# Mutating a nanobody against a RimI-like enzyme

How can a nanobody cover aromatic side chains that lie among acidic and basic ones, without burying a charge unpaired? That was the problem posed by this site on the ribosomal protein S18 acetylase RimI-like enzyme from Actinomycetes. Every structure and outcome here came from computational prediction, with nothing measured in an assay.

Target: MVHVREMDEADIEAVSTIRVRGWQAAYAGIVPQTYLDAMTVEGDAGQRRQWFSQPGRKSRDLVELGDRGPVGWISFGPYRGEMPGLERVGEVYALYISPDLIGQGIGRTLLGEAHAQMKGQGFETSALWVLCDNQRARRFYERAGYQAGEGAQDEVYDGITLRELRYQRVL

Starting nanobody: QVQLVESGGGLVQAGDSLRLSCAASGRTLSTYAMGWFRQAPGKERERVASIFTNTGITDYADSVKGRFTISRDNAKRTLYLQMNTLKPEDTAVYYCAADRNLLYDYWGQGTQVTVSS

Co-folded model of the target and the binder:
Amino acid sequence: MVHVREMDEADIEAVSTIRVRGWQAAYAGIVPQTYLDAMTVEGDAGQRRQWFSQPGRKSRDLVELGDRGPVGWISFGPYRGEMPGLERVGEVYALYISPDLIGQGIGRTLLGEAHAQMKGQGFETSALWVLCDNQRARRFYERAGYQAGEGAQDEVYDGITLRELRYQRVL
Amino acid sequence: QVQLVESGGGLVQAGDSLRLSCAASGRTLSTYAMGWFRQAPGKERERVASIFTNTGITDYADSVKGRFTISRDNAKRTLYLQMNTLKPEDTAVYYCAADRNLLYDYWGQGTQVTVSS
Repeated sequence: MVHVREMDEADIEAVSTIRVRGWQAAYAGIVPQTYLDAMTVEGDAGQRRQWFSQPGRKSRDLVELGDRGPVGWISFGPYRGEMPGLERVGEVYALYISPDLIGQGIGRTLLGEAHAQMKGQGFETSALWVLCDNQRARRFYERAGYQAGEGAQDEVYDGITLRELRYQRVL
Repeated sequence: QVQLVESGGGLVQAGDSLRLSCAASGRTLSTYAMGWFRQAPGKERERVASIFTNTGITDYADSVKGRFTISRDNAKRTLYLQMNTLKPEDTAVYYCAADRNLLYDYWGQGTQVTVSS
């Protein structure tokens, strides 16, 4: 049985490990290597402790547990931008799996639980941003019922501009 | 590209007020939160105030509650920190920050605030 639960403060270092290693594995050849090499678990965890402790935070964070603790992490909440013509839009802010466990259904399980909680919060649409060049992530979300829309934005990583696409689905 | 630029720092006396500004230049940020942080010499950087951009909900460190006010001008894409009744303990470099993926990934260069007794 898969065990998914809300993240707590004790999970912060494990989640930061998942995020840093997940980025370094998933974005090799896409995001500049200088940016990826500068990521550290200690730095990520320090910022995450400050973020996680903020009162009034509306984001939710879930972890999937393996034998030795968290092996996957998803963060979601209210959509951060404008979505003309749609109301009650939620957003998946992050979804990362320990790189050595990719392909075992962990991402699908976390995403399914996040969608259930988004529905329970009254969201009718789920949106997310994915790098245009990240074909693996794009295929994953397409299989999960997401479609790329017209929304796009640019993000800069160590001086290099990369394009993100907005994907969305009905919940 | 997004750049955050702080201004308004300086040398003031205890009891004075000062207003810091943070301007975002480049593309428009779709952020969930912005904040002000400070770092005194030899100390770790600490959160001073934050604001959730969708709801306007604010939060403050205990050491500045009642004296400092964070606000945002959406039309100008500018974040402010009004600092009243300044104390020598408020001496620090002040940083503006904004989130990208629910971490404060965008940072300014900082502006020095020095409060003399």

Numbering is sequential along each chain and follows no antibody scheme. All mutations were in the nanobody's binding loops, CDR1 to CDR3, and each mutant was compared with its parent, the best design so far.

## D59W + D99H

D59 in CDR2 rested on target P55, while D99 in CDR3 lay against target W51 and formed a salt bridge with target R80. The mutant scored far below the parent. It could not be placed reliably, perhaps because rings fitted poorly where small acids had been.

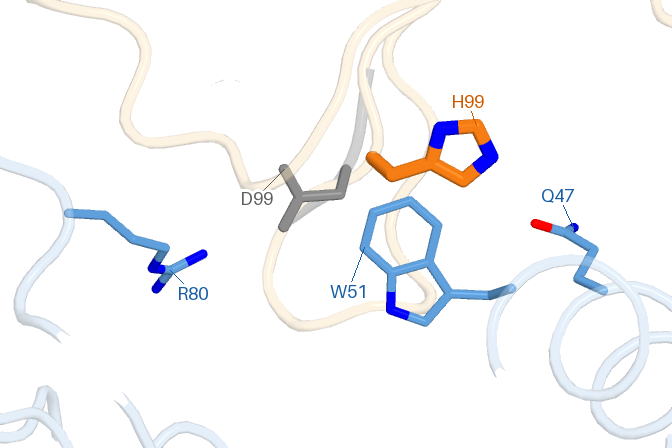
D99H is shown with target Q47, W51 and R80, the old side chain in gray, the new in orange and the target in blue. The close-ups each come from a single predicted structure, whose polar contacts are dashed; the description keeps to bonds found in a majority of the models.

## S30P + S50G + F52V + D105Y

In CDR2, S50 hydrogen-bonded to target Q54 and F52 covered target G56 and R57. S30 in CDR1 only grazed the target, and D105 in CDR3 had no steady partner. Predicted binding was greatly reduced, and no dependable pose emerged. Trimming both CDR2 contacts may have contributed, as may the backbone effects of proline and glycine.

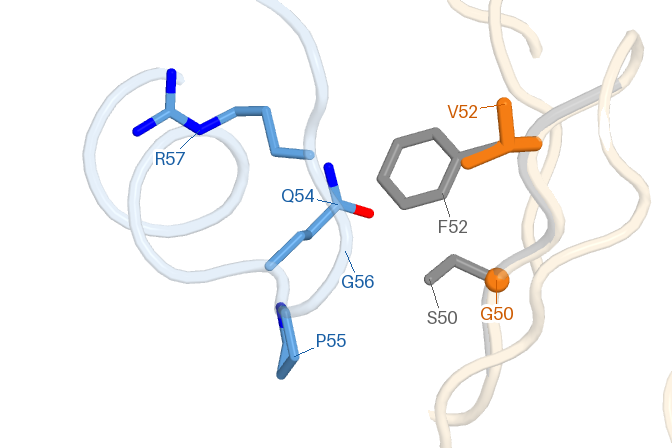
F52V and S50G are laid onto the parent's pose beside target Q54, P55, G56 and R57.

## D99S + L102R + L103F + Y104E

In CDR3, D99, L102 and Y104 all touched target W51, with L102 also reaching target Y93. L103 lay on target Q47 and R48. This mutant was predicted to bind much worse and had no clear placement. New charges around the tryptophan plausibly disrupted its nonpolar packing.

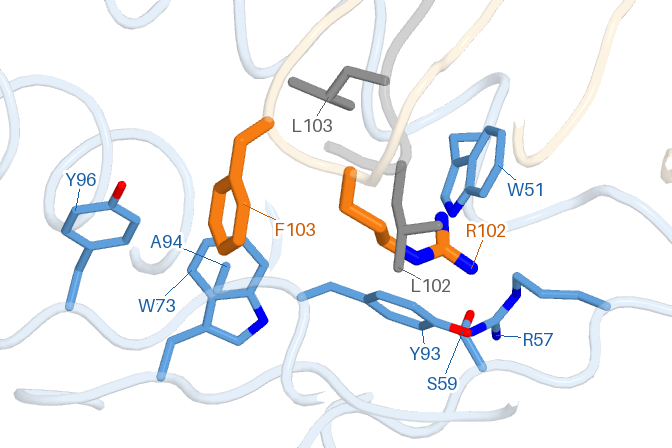
L102R and L103F are overlaid on the parent's pose near target W51, W73 and Y93.

## R27L + Y106R

R27 in CDR1 bonded to the backbone of target D154 and paired with target E155, to which Y106 in CDR3 also hydrogen-bonded. The mutant scored above the parent and replaced it.

L27 made no steady contact, but R106 took over the salt bridge to target E155. Binder R100 gained a bridge to target E164 and lost its bond to target Y35. Positive charge may have met this acidic patch better from CDR3, although neither mutation was tested alone.

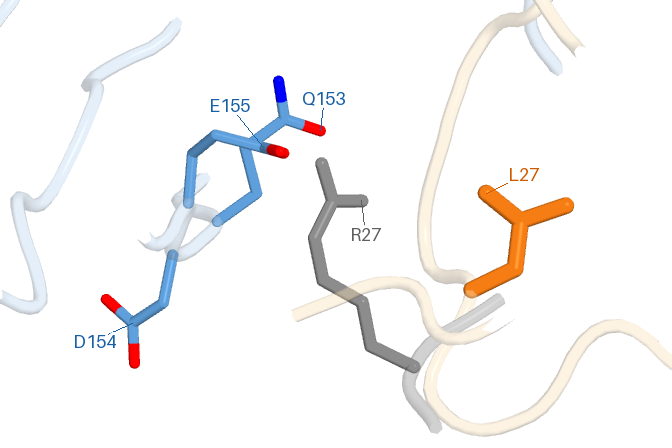
R27L is shown beside target Q153, D154 and E155.

## D59F + Y104F

D59 touched target P55, and Y104 packed against target W51 and Q54, hydrogen-bonding to the latter. Predicted binding was sharply reduced, leaving no trustworthy pose. Either the missing tyrosine hydroxyl or another bulky ring at binder position 59 could have been responsible.

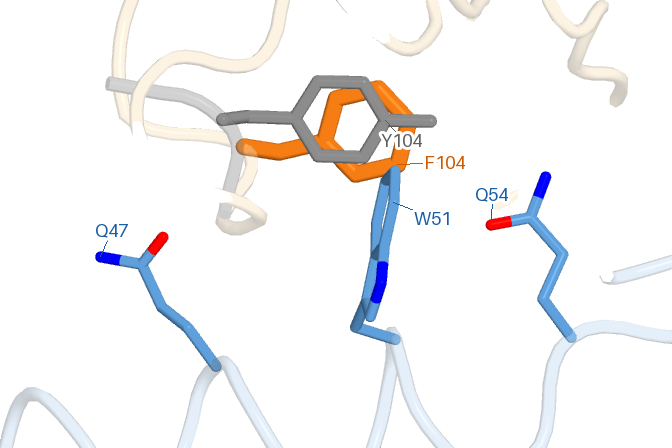
Y104F is shown with target Q47, W51 and Q54.

## F52I + Y104I

F52 lay across target Q54, G56 and R57, while Y104 contacted target W51 and Q54. The mutant scored below the parent. I52 only brushed its patch, and I104 kept target W51 and made a backbone bond to target Q47, but lost Q54. Binder Y32 also lost packing on target W51 and K58. Branched side chains probably covered this surface less well than the rings.

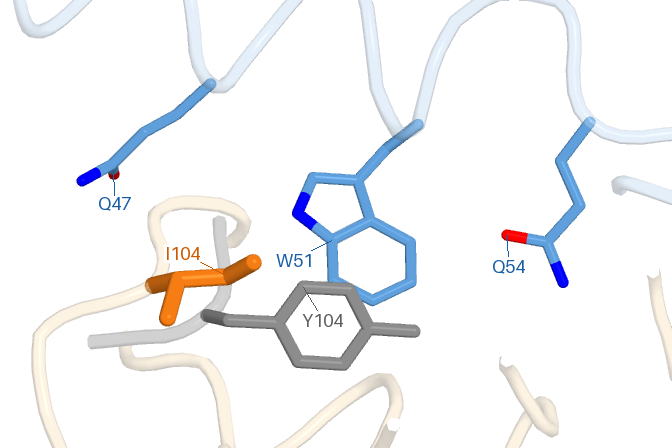
Y104I appears alongside target Q47, W51 and Q54.

## A33Y + F52Q

A33 in CDR1 touched target W51, and F52 still covered target Q54, G56 and R57. Predicted binding was improved, and both mutations were carried forward.

Y33 spanned target W51, Q54 and R57, while Q52 hydrogen-bonded to the backbone of target G56. The new ring seemingly inherited the old one's packing role, with the amide adding a polar contact. Binder D99 traded its bridge to target R80 for a hydrogen bond to target W51, suggesting that the bridge was dispensable.

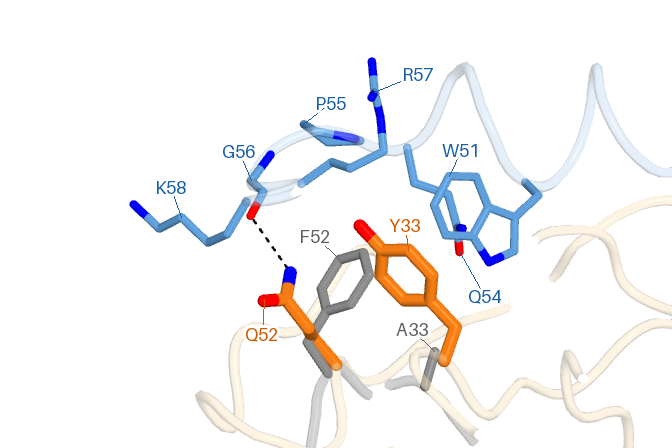
F52Q and A33Y are shown with target W51, Q54, G56 and R57.

## S50D + N101E

S50 hydrogen-bonded to target Q54, and N101 in CDR3 leaned on target R19. The mutant was predicted to bind far worse. Glutamate might have paired with that arginine, but no reliable pose was found. The cost of stripping water from two new carboxylates was one possible cause.

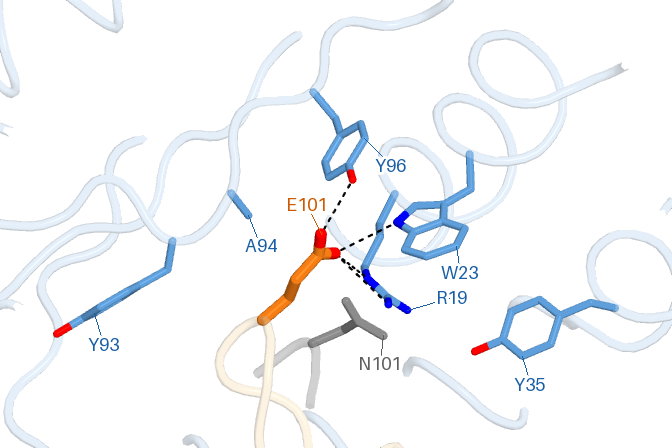
N101E is shown among target R19, W23, Y35 and Y93.

## L29F + T55D + D99E + L102Q

L29 in CDR1 contacted target W129 and Q153, and T55 in CDR2 skimmed target K58. D99 bonded to target W51, while L102 sat among target W51, W73 and Y93. This mutant was predicted to bind better and became the parent.

D55 formed a salt bridge with target K58. Q102 hydrogen-bonded to target S75 and, through its backbone, to W51. E99 stayed against that tryptophan, whereas F29 hardly touched the target. Binder R100 gained a bond to target V156, and binder N101 gained bonds to target R19 and Y157. The polar pairings probably outweighed the lost packing, though no single mutation could be credited.

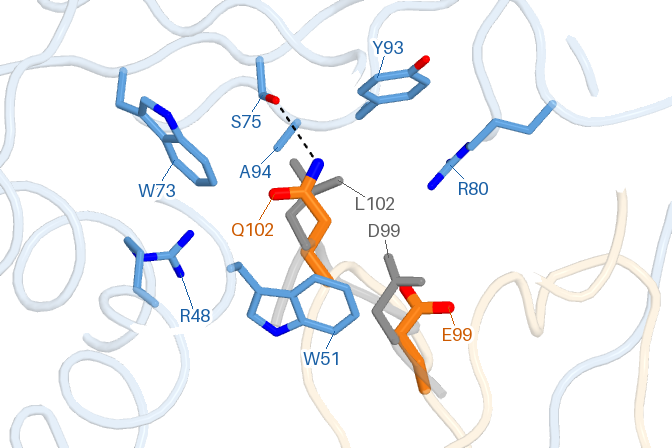
L102Q and D99E are shown with target W51, W73, S75, R80 and Y93.

## S30I + Y33H

S30 now hydrogen-bonded to target E155, and Y33 rested on target W51. The mutant scored far below the parent. The nanobody shifted, putting I30 against target G81 and E82 and H33 against target W51 and R80. Losing the serine hydroxyl or shrinking the ring may have unseated CDR1.

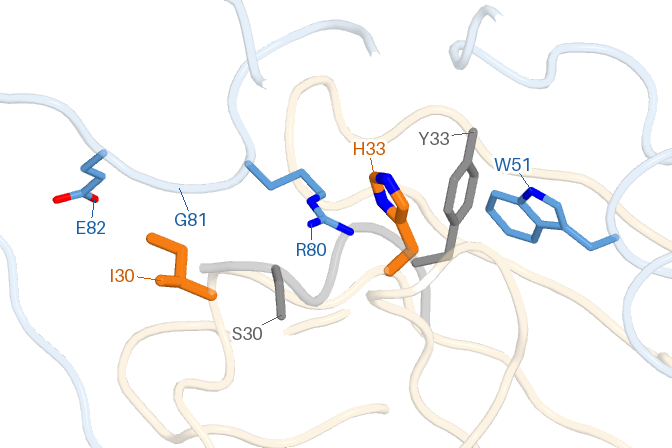
S30I and Y33H are shown near target W51, R80, G81 and E82, with the parent laid onto the new pose.

## S30N + L103I

S30 bonded to target E155, and L103 packed against target Q47. Predicted binding was greatly reduced. In a shifted pose, I103 touched target D44, Q47 and R48, but N30 only grazed target R80 and G81, and binder D55 lost its bridge to target K58. The added packing apparently could not repay the lost polar contacts.

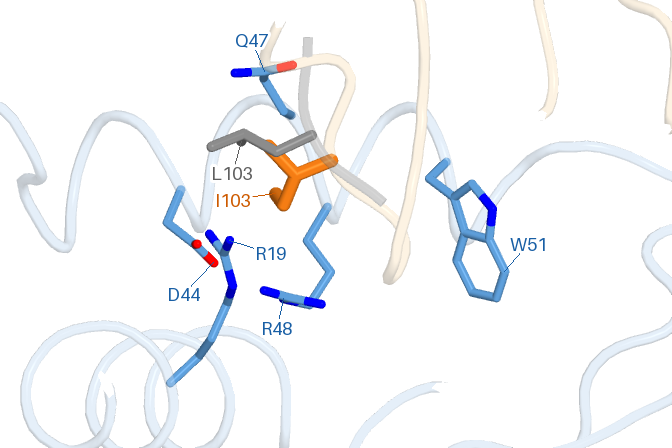
L103I is shown beside target D44, Q47 and R48.

## T28D + Y33P + Y104A + D105S

T28 in CDR1 hydrogen-bonded to target E155, as D105 did to target Y35. Y33 and Y104 both lay against target W51. The mutant was predicted to bind worse.

The pose moved, leaving D28 near the like charge of target E82 and P33 on target R80. A104 kept only its backbone bond to target Q47, and S105 had no steady partner. Repulsion and the removal of both rings were likely costs.

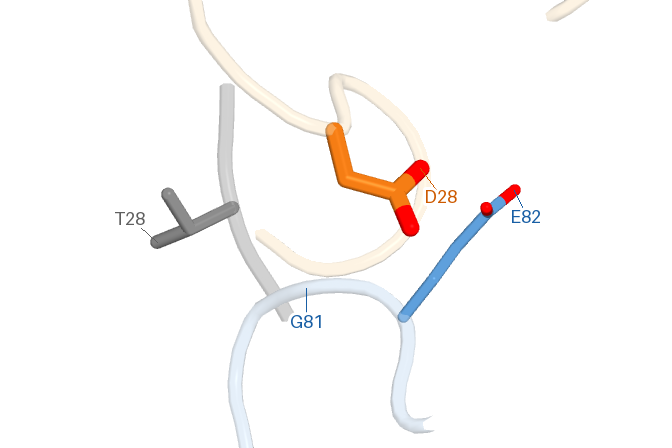
T28D is shown near target G81 and E82, with the parent overlaid on the new pose.

## D59Q + N101D + Q102L + Y104L

D59 lightly touched target Q54 and P55, and N101 contacted target R19, W23 and Y157. Q102 bonded to target S75 and W51, while Y104 lay on target Q47 and W51. The mutant scored far below the parent and could not be placed with confidence. Earlier parents had carried L102, so the other mutations, or the combination, seemed likelier causes.

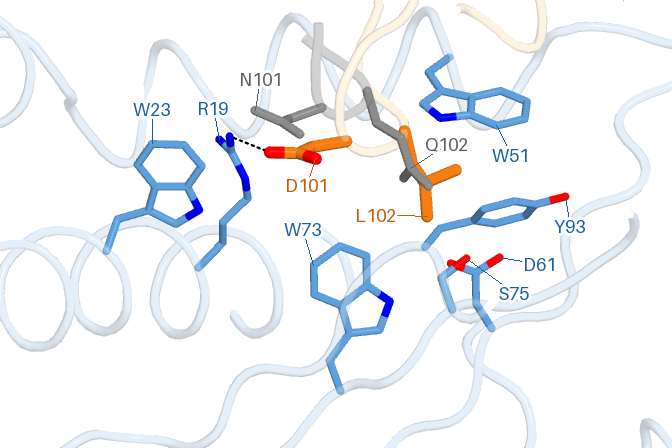
Q102L and N101D are shown among target R19, W23, W51, W73 and S75.

## F29Y + R106Y

F29 had only marginal contact with target Q153, as R106 by now did with target E155. Predicted binding was strongly reduced. Yet Y29 packed against target Y79, G81 and W129 and bonded to target R166, and Y106 bonded to target E155. Binder T28, S30 and N101 lost hydrogen bonds, but the contacts did not clearly explain so large a drop.

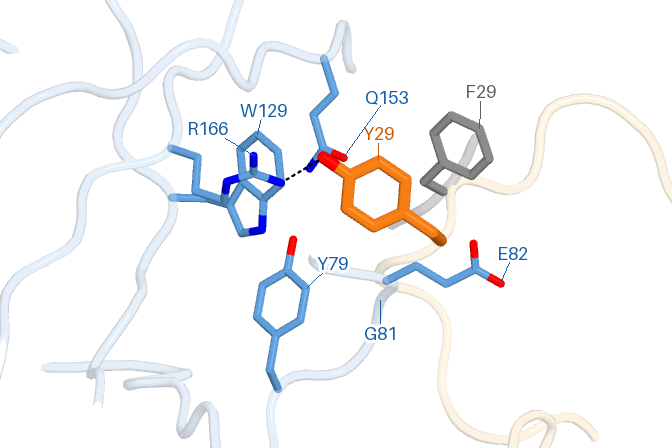
F29Y is shown with target Y79, G81, W129 and R166.

## Y33N + D59P

Y33 packed against target W51, and D59 skimmed target Q54 and P55. The mutant was predicted to bind much worse, with no credible pose. Asparagine may have covered the tryptophan poorly, or proline may have distorted the end of CDR2.

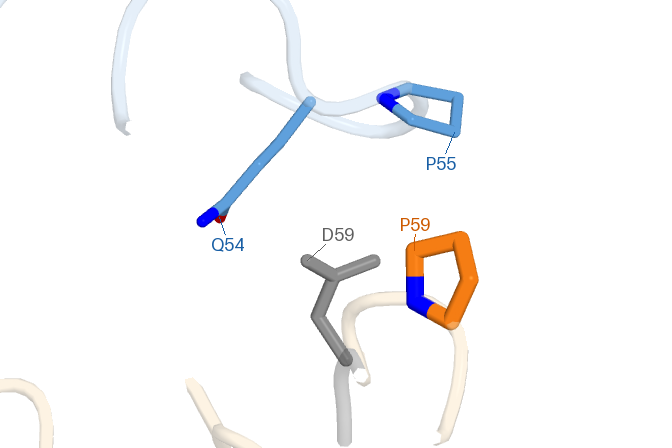
D59P is shown beside target Q54 and P55.

## The resulting design

The best design carried R27L + L29F + A33Y + F52Q + T55D + D99E + L102Q + Y106R. It scored far above the start, and its interface was predicted with moderate confidence.

Final nanobody: QVQLVESGGGLVQAGDSLRLSCAASGLTFSTYYMGWFRQAPGKERERVASIQTNDGITDYADSVKGRFTISRDNAKRTLYLQMNTLKPEDTAVYYCAAERNQLYDRWGQGTQVTVSS

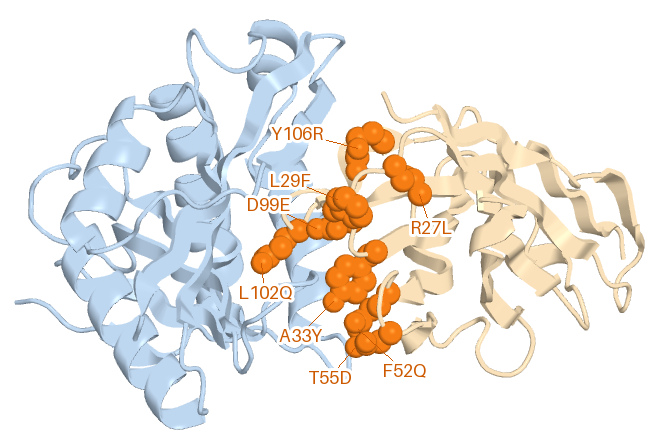
The whole final complex is shown with the target pale blue, the binder pale orange and side chains changed from the start as orange spheres.

## What the predictions favored

The predictions favored surrounding target W51 with binder Y33, E99 and Y104, then matching nearby polar groups. Amides at binder positions 101 and 102 reached target Y157 and S75, and an acid at binder position 55 met target K58. Small hydroxyl side chains suited binder positions 28 and 30, facing target E155, and position 50, facing target Q54. Binder R100 supplied the countercharge to target E155.

They disfavored mutants that replaced binder Y33, Y104, S30 or D59, or put acids at binder positions 28, 50 or 101. Extra packing was no gain when established polar contacts were lost with it. Because mutations always came in groups, each positional preference remained an inference.